A Nanobody Against a Putative Death-on-Curing Protein

An aspartate on a helix, flanked by hydrophobic side chains, marks the site considered here on a putative death-on-curing protein from Bacillales. The starting nanobody approaches it with all three binding loops (CDR1, CDR2 and CDR3) and part of its framework. All structures and binding effects here are model predictions, and experiments might show otherwise.

Target sequence: MVYYLTAEEIIFLHYTIMEMYDDAEQAGIKFPDKFAWMLERPKTKLFGEEQFPSIIEKACCYYHSIATGHIFHNGNKRTALAVFVTFLDLNGYELTMTNKEAEDFTVYLAEDAKFRGNDCIQHLVRELKDYIRPIQKQKE

Starting nanobody: DVQLQASGGGSVQAGGSLRLSCVASQNISSIYTMGWYRQVPGSQRERVALITALSTIYAGSVEGRFTISRDNAKNSIYLQMNNLKPEDSAVYYCRANNGRSYWGQGTQVTVSS

The predicted pose of the binder on its target:
């Protein structure tokens, strides 16, 4: 069973992130249609088949949509990373990047042209898969 | 880095209750998810319960008997364990994720029949 994030959970994460960085006055959804699409993208079916069947693919849908879609007035990259990590965790996976590595990757995702076209999710999965693992026993 | 201290384990008869506590070294309002995992020797850890700011998730084997909660003012999460069964015996670990995963030291729960 996949635990999808609700609109309310993503909005809460966004405002929490904006408050953490003292940017609450710049918070909020800028493009409601893109927000709605972002919620549905990981559930996309064509001819009865899921287009993003794996947890990693679904997580990348959230991450990509928020980081590149300008869904919020501000804080899109930070919100994208928080949503990505939270979705993975809810579904039994963790990102192994350091905070700095994850922040730098989010900028790269938002800016690089390879993520602006067909197969963008597959490109993203290919680059991230070695940094995503099942939540495991205590390290060491 | 987040340091986590779990406590509240002990021995109890089947049908009894225990409450676990986990105290974090930083403000838990900045932590995306927290939760409880348990491990029997020779097995992998399993998630028992997870809490975000808005949601909770439980393993099917504990749903209806265990309740996870958080208290931001005390930088703590709790696991209220009711109607305990011998199969609930394990070392229980607290976990936090703020972009990186942190684990506390375990607390032993032993349920005798």
């Amino acid at each position: 069973m996949v635990y999808y994030l609700t609109a309310e959970e993503i909005i809460f994460l966004h405002y929490t992130i904006m408050e953490m960085y003292d940017d609450a006055e710049q918070a909020g959804i800028k493009f409601p249609d893109k927000f709605a699409w972002m919620l549905e993208r990981p559930k996309t079916k064509l001819f009865g088949e899921e287009q993003f069947p794996s947890i990693i693919e679904k997580a990348c849908c959230y991450y990509h949509s928020i980081a590149t879609g300008h869904i919020f007035h501000n804080g899109n990259k930070r919100t994208a990373l928080a949503v990505f990590v939270t979705f993975l965790d809810l579904n039994g996976y963790e990102l192994t990047m350091t905070n700095k590595e994850a922040e730098d990757f989010t900028v790269y995702l938002a800016e690089d042209a390879k993520f602006r076209g067909n197969d963008c999710i597959q490109h993203l999965v290919r680059e991230l898969k070695d940094y995503i693992r099942p939540i495991q026993k205590q390290k060491e | 880095d987040v340091q986590l201290q779990a406590s509240g384990g002990g021995s109890v008869q089947a049908g009894g209750s225990l409450r676990l506590s986990c105290v974090a070294s930083q403000n838990i309002s900045s932590i995306y998810t927290m939760g409880w995992y348990r491990q029997v020797p020779g097995s992998q850890r399993e998630r028992v319960a997870l809490i975000t700011a808005l949601s909770t998730i439980y393993a099917g084997s504990v749903e209806g008997r265990f309740t996870i909660s958080r208290d931001n003012a005390k930088n703590s999460i709790y696991l209220q364990m009711n109607n305990l069964k011998p199969e609930d015996s394990a070392v229980y670990y607290c976990r936090a994720n703020n972009g990186r995963s942190y684990w506390g030291q375990g607390t032993q729960v032993t349920v005798s029949s």

Residues are numbered sequentially along each chain, not by an antibody convention. Each step makes substitutions in the parent, the best nanobody so far.

Step 1. Leucine 54 to isoleucine in CDR2 is paired with asparagine 97 to lysine in CDR3. Leu54 rests against target Glu9 and Phe12, and Asn97 against the helical aspartate, Asp89. Predicted binding is greatly reduced, and the parent stays. The variant cannot be placed reliably on the target, so its contacts cannot show which substitution is responsible.

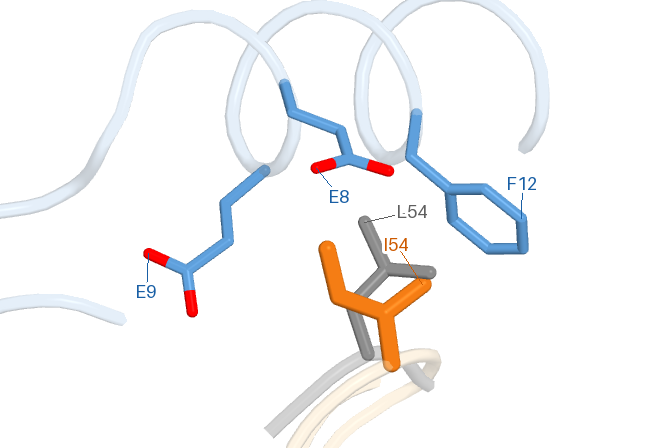
Leucine 54 to isoleucine, with the old side chain in gray, the new one in orange, and target Glu8, Glu9 and Phe12 in blue. The close-ups each come from a single predicted structure, whose polar contacts are dashed; the text goes by what most predictions agree on, which may be fewer bonds.

Step 2. CDR3 receives glycine 99 to glutamine and arginine 100 to asparagine. Both original residues only graze the target around its Met97 and Asn99. The modelled interaction gets stronger, and this variant becomes the parent. Gln99 lies against target Leu81, and both new residues hydrogen-bond to target Asn99. Amides can donate and accept hydrogen bonds, which probably suits this polar partner, although the two contributions cannot be separated.

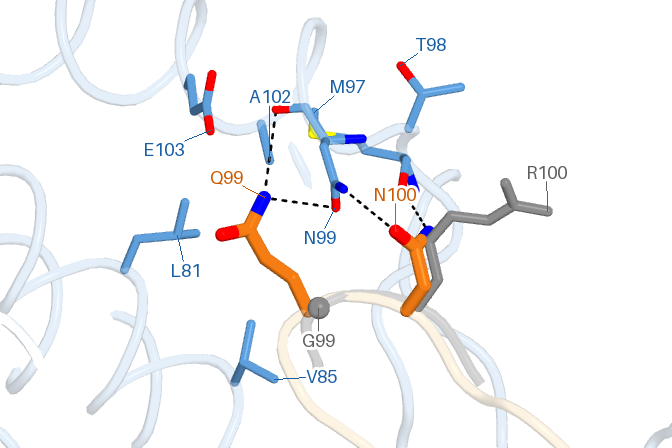
Glycine 99 to glutamine and arginine 100 to asparagine, with target residues including Leu81, Met97 and Asn99.

Step 3. Leucine 54 to isoleucine is made alone, where the leucine touches target Glu8, Glu9 and Phe12. Predicted binding is essentially unchanged, so the parent is kept. The similarly sized isoleucine meets the same residues, though binder Leu50 loses contact with target Leu90. This tolerance points to Lys97 as the likely problem in step 1.

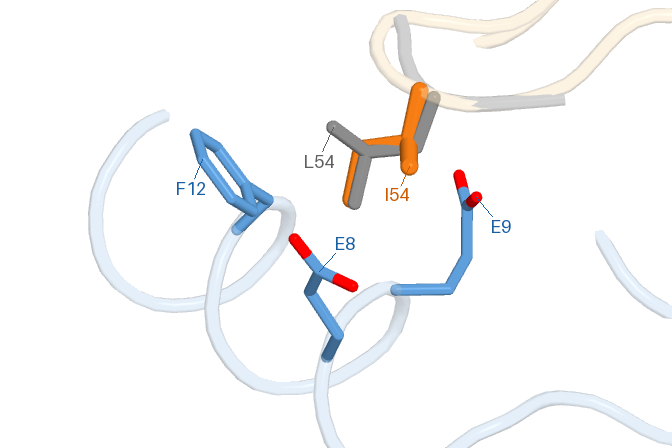
Leucine 54 to isoleucine beside target Glu8, Glu9 and Phe12.

Step 4. Leucine 50 to arginine and alanine 53 to tyrosine enlarge two CDR2 residues. Leu50 contacts target Asp89 and Leu90, while Ala53 contacts target Phe12. The pair is predicted to be severely damaging and is dropped. No dependable binding mode emerges. A long, charged arginine may fit poorly against Leu90, but this step does not isolate it.

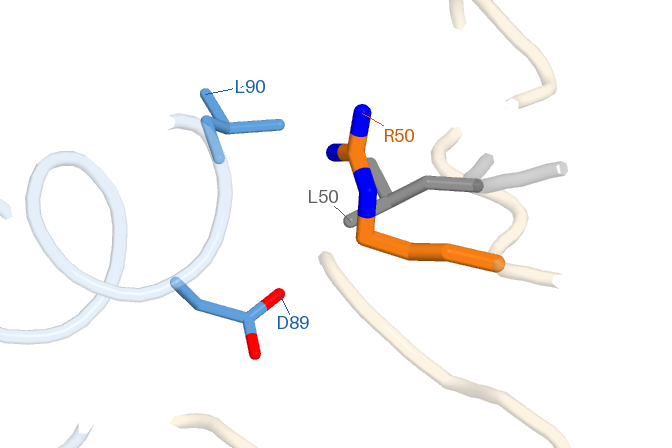
Leucine 50 to arginine beside target Asp89 and Leu90.

Step 5. Serine 30 to alanine removes a hydroxyl from a CDR1 residue that touches target Met20. The substitution is predicted to be tolerated, without a gain, and is not carried forward. Alanine still reaches Met20, suggesting that the hydroxyl contributes little.

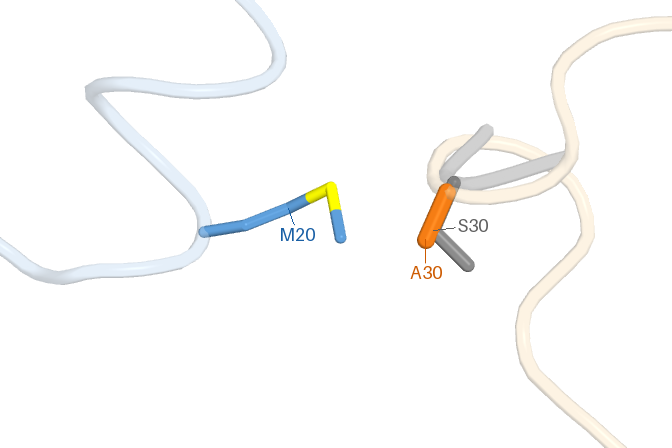
Serine 30 to alanine beside target Met20.

Step 6. Tyrosine 32 to methionine in CDR1 accompanies asparagine 100 to valine. Tyr32 covers a hydrophobic target patch of Leu13, Ile17, Ala82 and Val85, and Asn100 hydrogen-bonds to target Asn99. The modelled interaction gets much weaker, and the parent stands. Methionine retains only Ala82, and neither Val100 nor binder Gln99 bonds to Asn99. Lost packing and lost hydrogen bonding may both contribute.

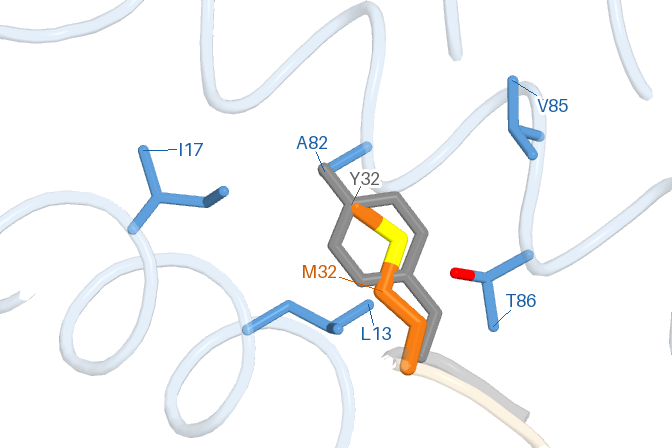
Tyrosine 32 to methionine among target Leu13, Ile17, Ala82 and Val85.

Step 7. Serine 101 to asparagine alters a CDR3 residue that hydrogen-bonds to target Glu94. Predicted binding is reduced, so serine stays. Asparagine also bonds to Glu94, and the contacts leave the decline unexplained.

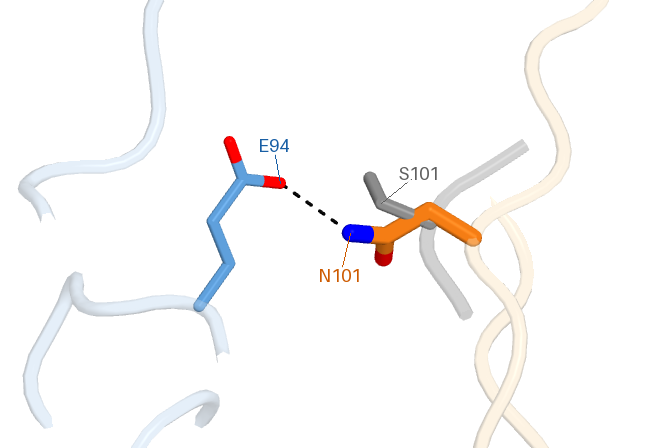
Serine 101 to asparagine beside target Glu94.

Step 8. In CDR2, leucine 54 to phenylalanine joins isoleucine 57 to valine. Leu54 meets target Glu8, Glu9 and Phe12, and Ile57 meets target Tyr3. The combination is predicted to be damaging and is set aside. Val57 keeps Tyr3, but Phe54 loses Glu8. Binder Ser30 also leaves target Met20, and binder Gln99 loses its bond to target Asn99, hinting that the altered shapes shift the whole nanobody.

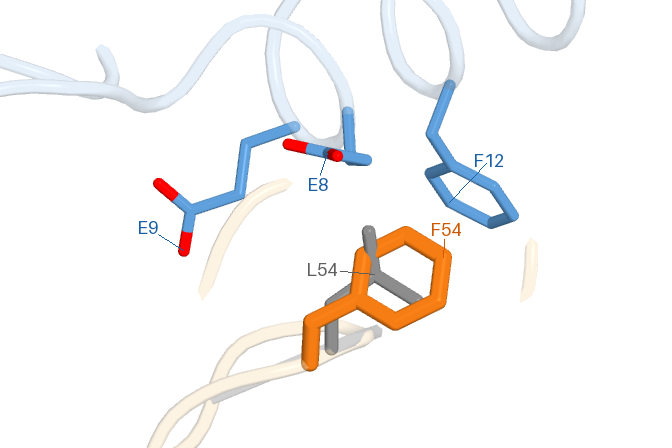
Leucine 54 to phenylalanine beside target Glu8, Glu9 and Phe12.

Step 9. Alanine 53 to aspartate changes a residue lying against target Phe12. The modelled interaction gets weaker, and the parent is retained. Asp53 still touches Phe12, while binder Leu50 parts from target Leu90. A carboxylate is costly to shield from water, which probably makes it a poor neighbour for the nonpolar ring.

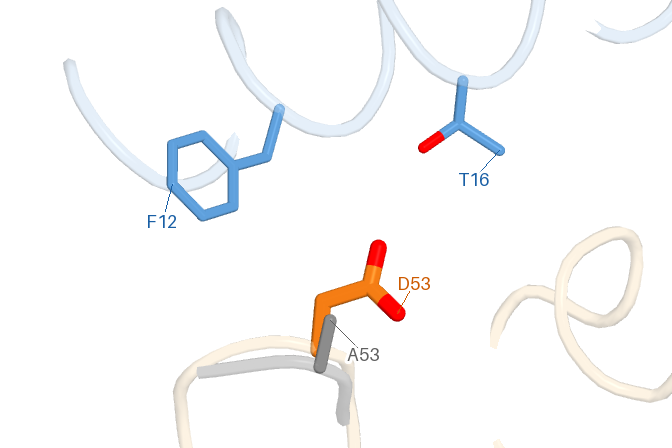
Alanine 53 to aspartate beside target Phe12 and Thr16.

Step 10. Serine 30 to glycine is combined with arginine 95 to serine in CDR3. Ser30 touches target Met20; Arg95 forms salt bridges with target Asp89 and Glu94 and leans on Ile135. Predicted binding is sharply reduced, and neither substitution is kept. The complex has no trustworthy arrangement. Losing the positive charge between the acidic residues is the likeliest cause, though glycine may also loosen CDR1.

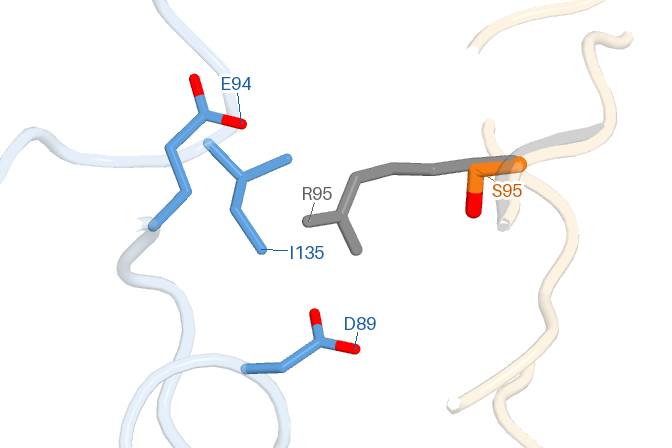
Arginine 95 to serine, overlaid on the parent's pose, with target Asp89, Glu94 and Ile135.

Step 11. Threonine 33 to leucine in CDR1 comes with arginine 95 to threonine. Thr33 hydrogen-bonds to target Asp89, the carboxylate that Arg95 also engages. The modelled interaction gets far weaker, leaving the parent in place. Again the nanobody's position is uncertain. Leucine's side chain cannot hydrogen-bond and threonine has no charge, so Asp89 plausibly loses both partners.

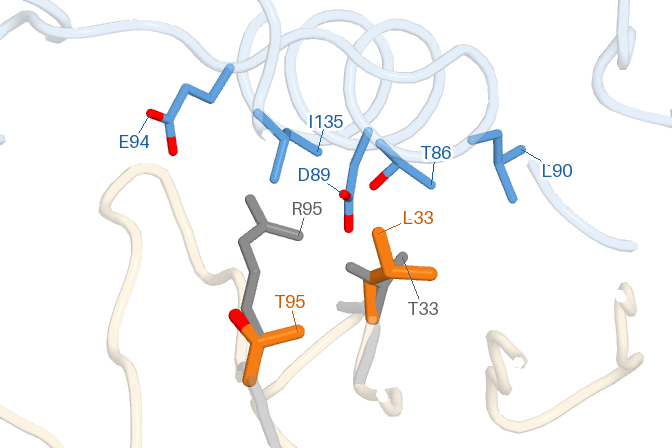
Threonine 33 to leucine and arginine 95 to threonine, overlaid on the parent's pose, with target residues including Asp89, Glu94 and Ile135.

Step 12. Isoleucine 57 to asparagine and serine 101 to threonine change the residues facing target Tyr3 and Glu94, respectively. Together they are predicted to be highly damaging, and both are discarded. Thr101 preserves the hydrogen bond to Glu94, whereas Asn57 makes no lasting contact. Lost hydrophobic packing may be the cause, but step 7 shows that position 101 can do harm even with its bond intact.

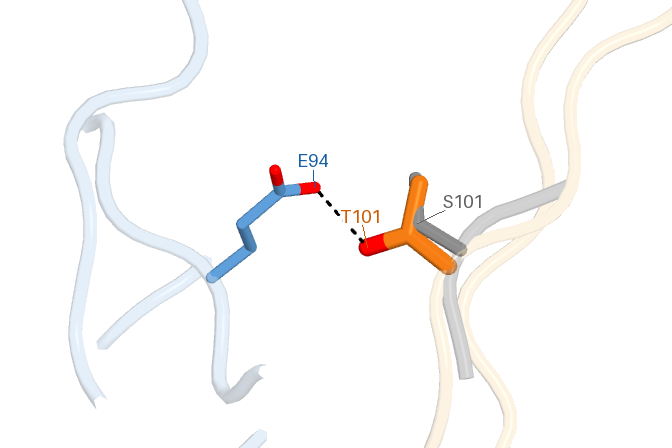
Serine 101 to threonine beside target Glu94.

Step 13. Serine 55 to phenylalanine in CDR2 is tried with serine 101 to threonine. These serines hydrogen-bond to target Glu9 and Glu94, respectively. Predicted binding is greatly reduced, and the parent remains. No convincing complex forms in the model. A bulky ring cannot replace the hydroxyl's bond to Glu9, although Thr101, shared with step 12, may also be responsible.

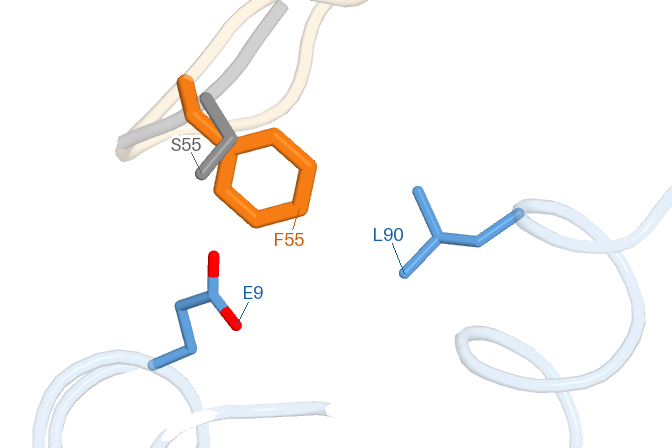
Serine 55 to phenylalanine with target Glu9 and Leu90.

Step 14. Tyrosine 32 to phenylalanine is paired with glutamine 99 to glycine. Tyr32 covers the hydrophobic patch, while Gln99 touches target Leu81 and bonds to target Asn99. The modelled interaction gets weaker, so the parent is kept. Phe32 holds the whole patch and binder Arg45 gains contact with target Gln136, but Gly99 scarcely reaches the target. The missing glutamine is the more visible loss, though the tyrosine hydroxyl may matter too.

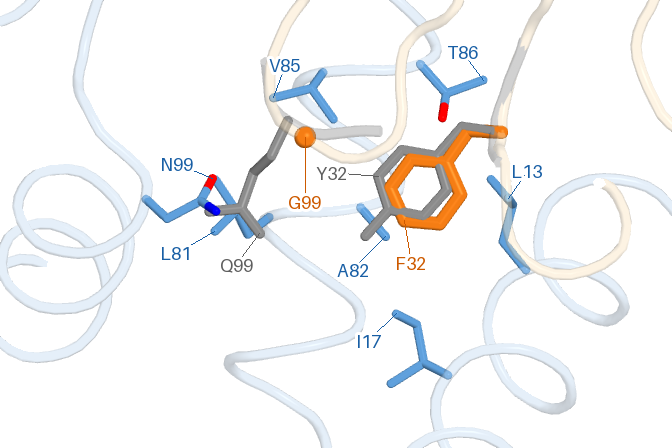
Tyrosine 32 to phenylalanine and glutamine 99 to glycine, with target residues including Leu13, Ile17, Leu81, Val85 and Asn99.

Step 15. Alanine 53 to tyrosine is made with serine 101 to valine. Ala53 touches target Phe12, and Ser101 bonds to target Glu94. The pair is predicted to be advantageous and gives the new parent. Tyr53 spreads across target Phe12, Leu13 and Thr16, and binder Thr52 gains target Leu90. Val101 rests on Glu94 without a hydrogen bond, and binder Gln99 loses its bond to target Asn99. Broader packing apparently outweighs these losses, and Arg50 now looks the likelier culprit in step 4.

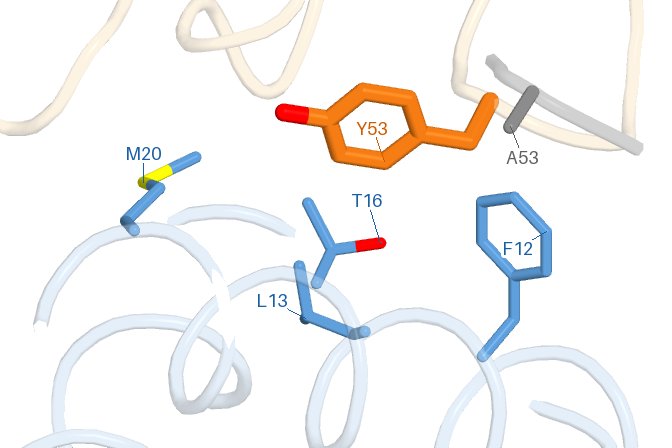
Alanine 53 to tyrosine with target Phe12, Leu13, Thr16 and Met20.

Step 16. Isoleucine 31 to phenylalanine changes a CDR1 residue with no persistent target contact. Predicted binding is improved, and the substitution is kept. Phe31 makes no stable contact either, but binder Gln99 now lies against target Val85 and Ala102 and hydrogen-bonds to the Met97 backbone, while binder Ser30 leaves target Met20. The effect seems indirect, perhaps through the way the loops settle.

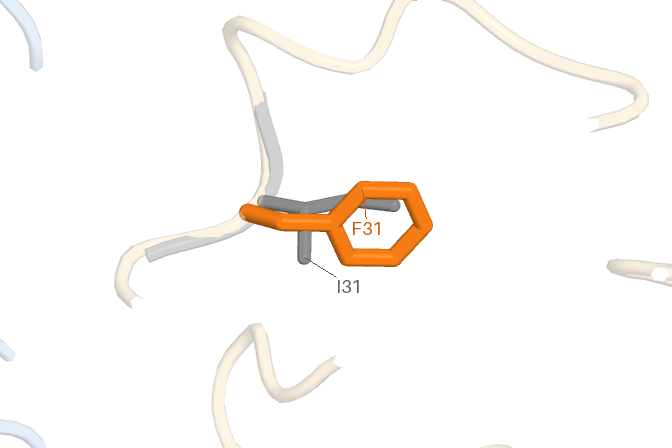
Isoleucine 31 to phenylalanine, with no target residue near enough to draw.

The best design is the product of step 16, carrying Phe31, Tyr53, Gln99, Asn100 and Val101. Its predicted binding is greatly improved over the start, and its interface is modelled with confidence.

Final nanobody: DVQLQASGGGSVQAGGSLRLSCVASQNISSFYTMGWYRQVPGSQRERVALITYLSTIYAGSVEGRFTISRDNAKNSIYLQMNNLKPEDSAVYYCRANNQNVYWGQGTQVTVSS

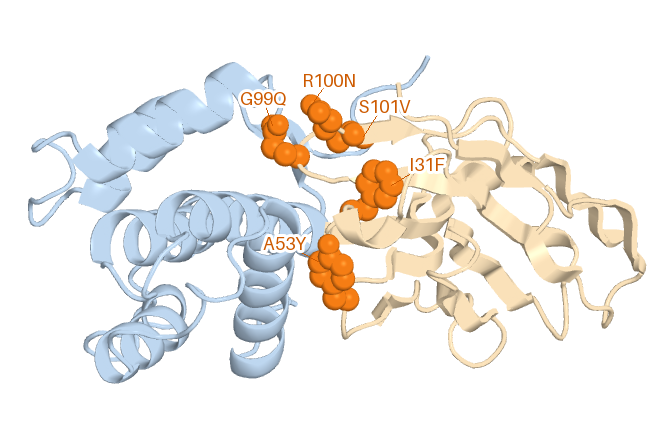
The final complex, with the target in pale blue, the nanobody in pale orange and the substituted side chains as orange spheres.

Against this target, the predictions favor a polar core surrounded by hydrophobic packing. At the core, binder Arg95 pairs with target Asp89 and Glu94, Thr33 and Asn97 hydrogen-bond to Asp89, and framework Arg47 bonds to the target backbone there. Around it, the binder does best with an aromatic ring at 32 over the hydrophobic patch, tyrosine at 53 along the target's Phe12 helix, and aliphatic side chains at 50, 54 and 57. Serine at 55 suits target Glu9, and amides at 99 and 100 suit the region around target Met97 and Asn99. Phenylalanine at 31 appears to help indirectly, while valine at 101 is supported only alongside Tyr53.

The predictions disfavor aspartate at binder position 53 and asparagine at 101. Paired substitutions give less certain warnings against removing Arg95, placing positive charge at 50 or 97, replacing the hydroxyls at 33 or 55 with hydrophobic bulk, losing the ring at 32, making 57 polar, or putting threonine at 101.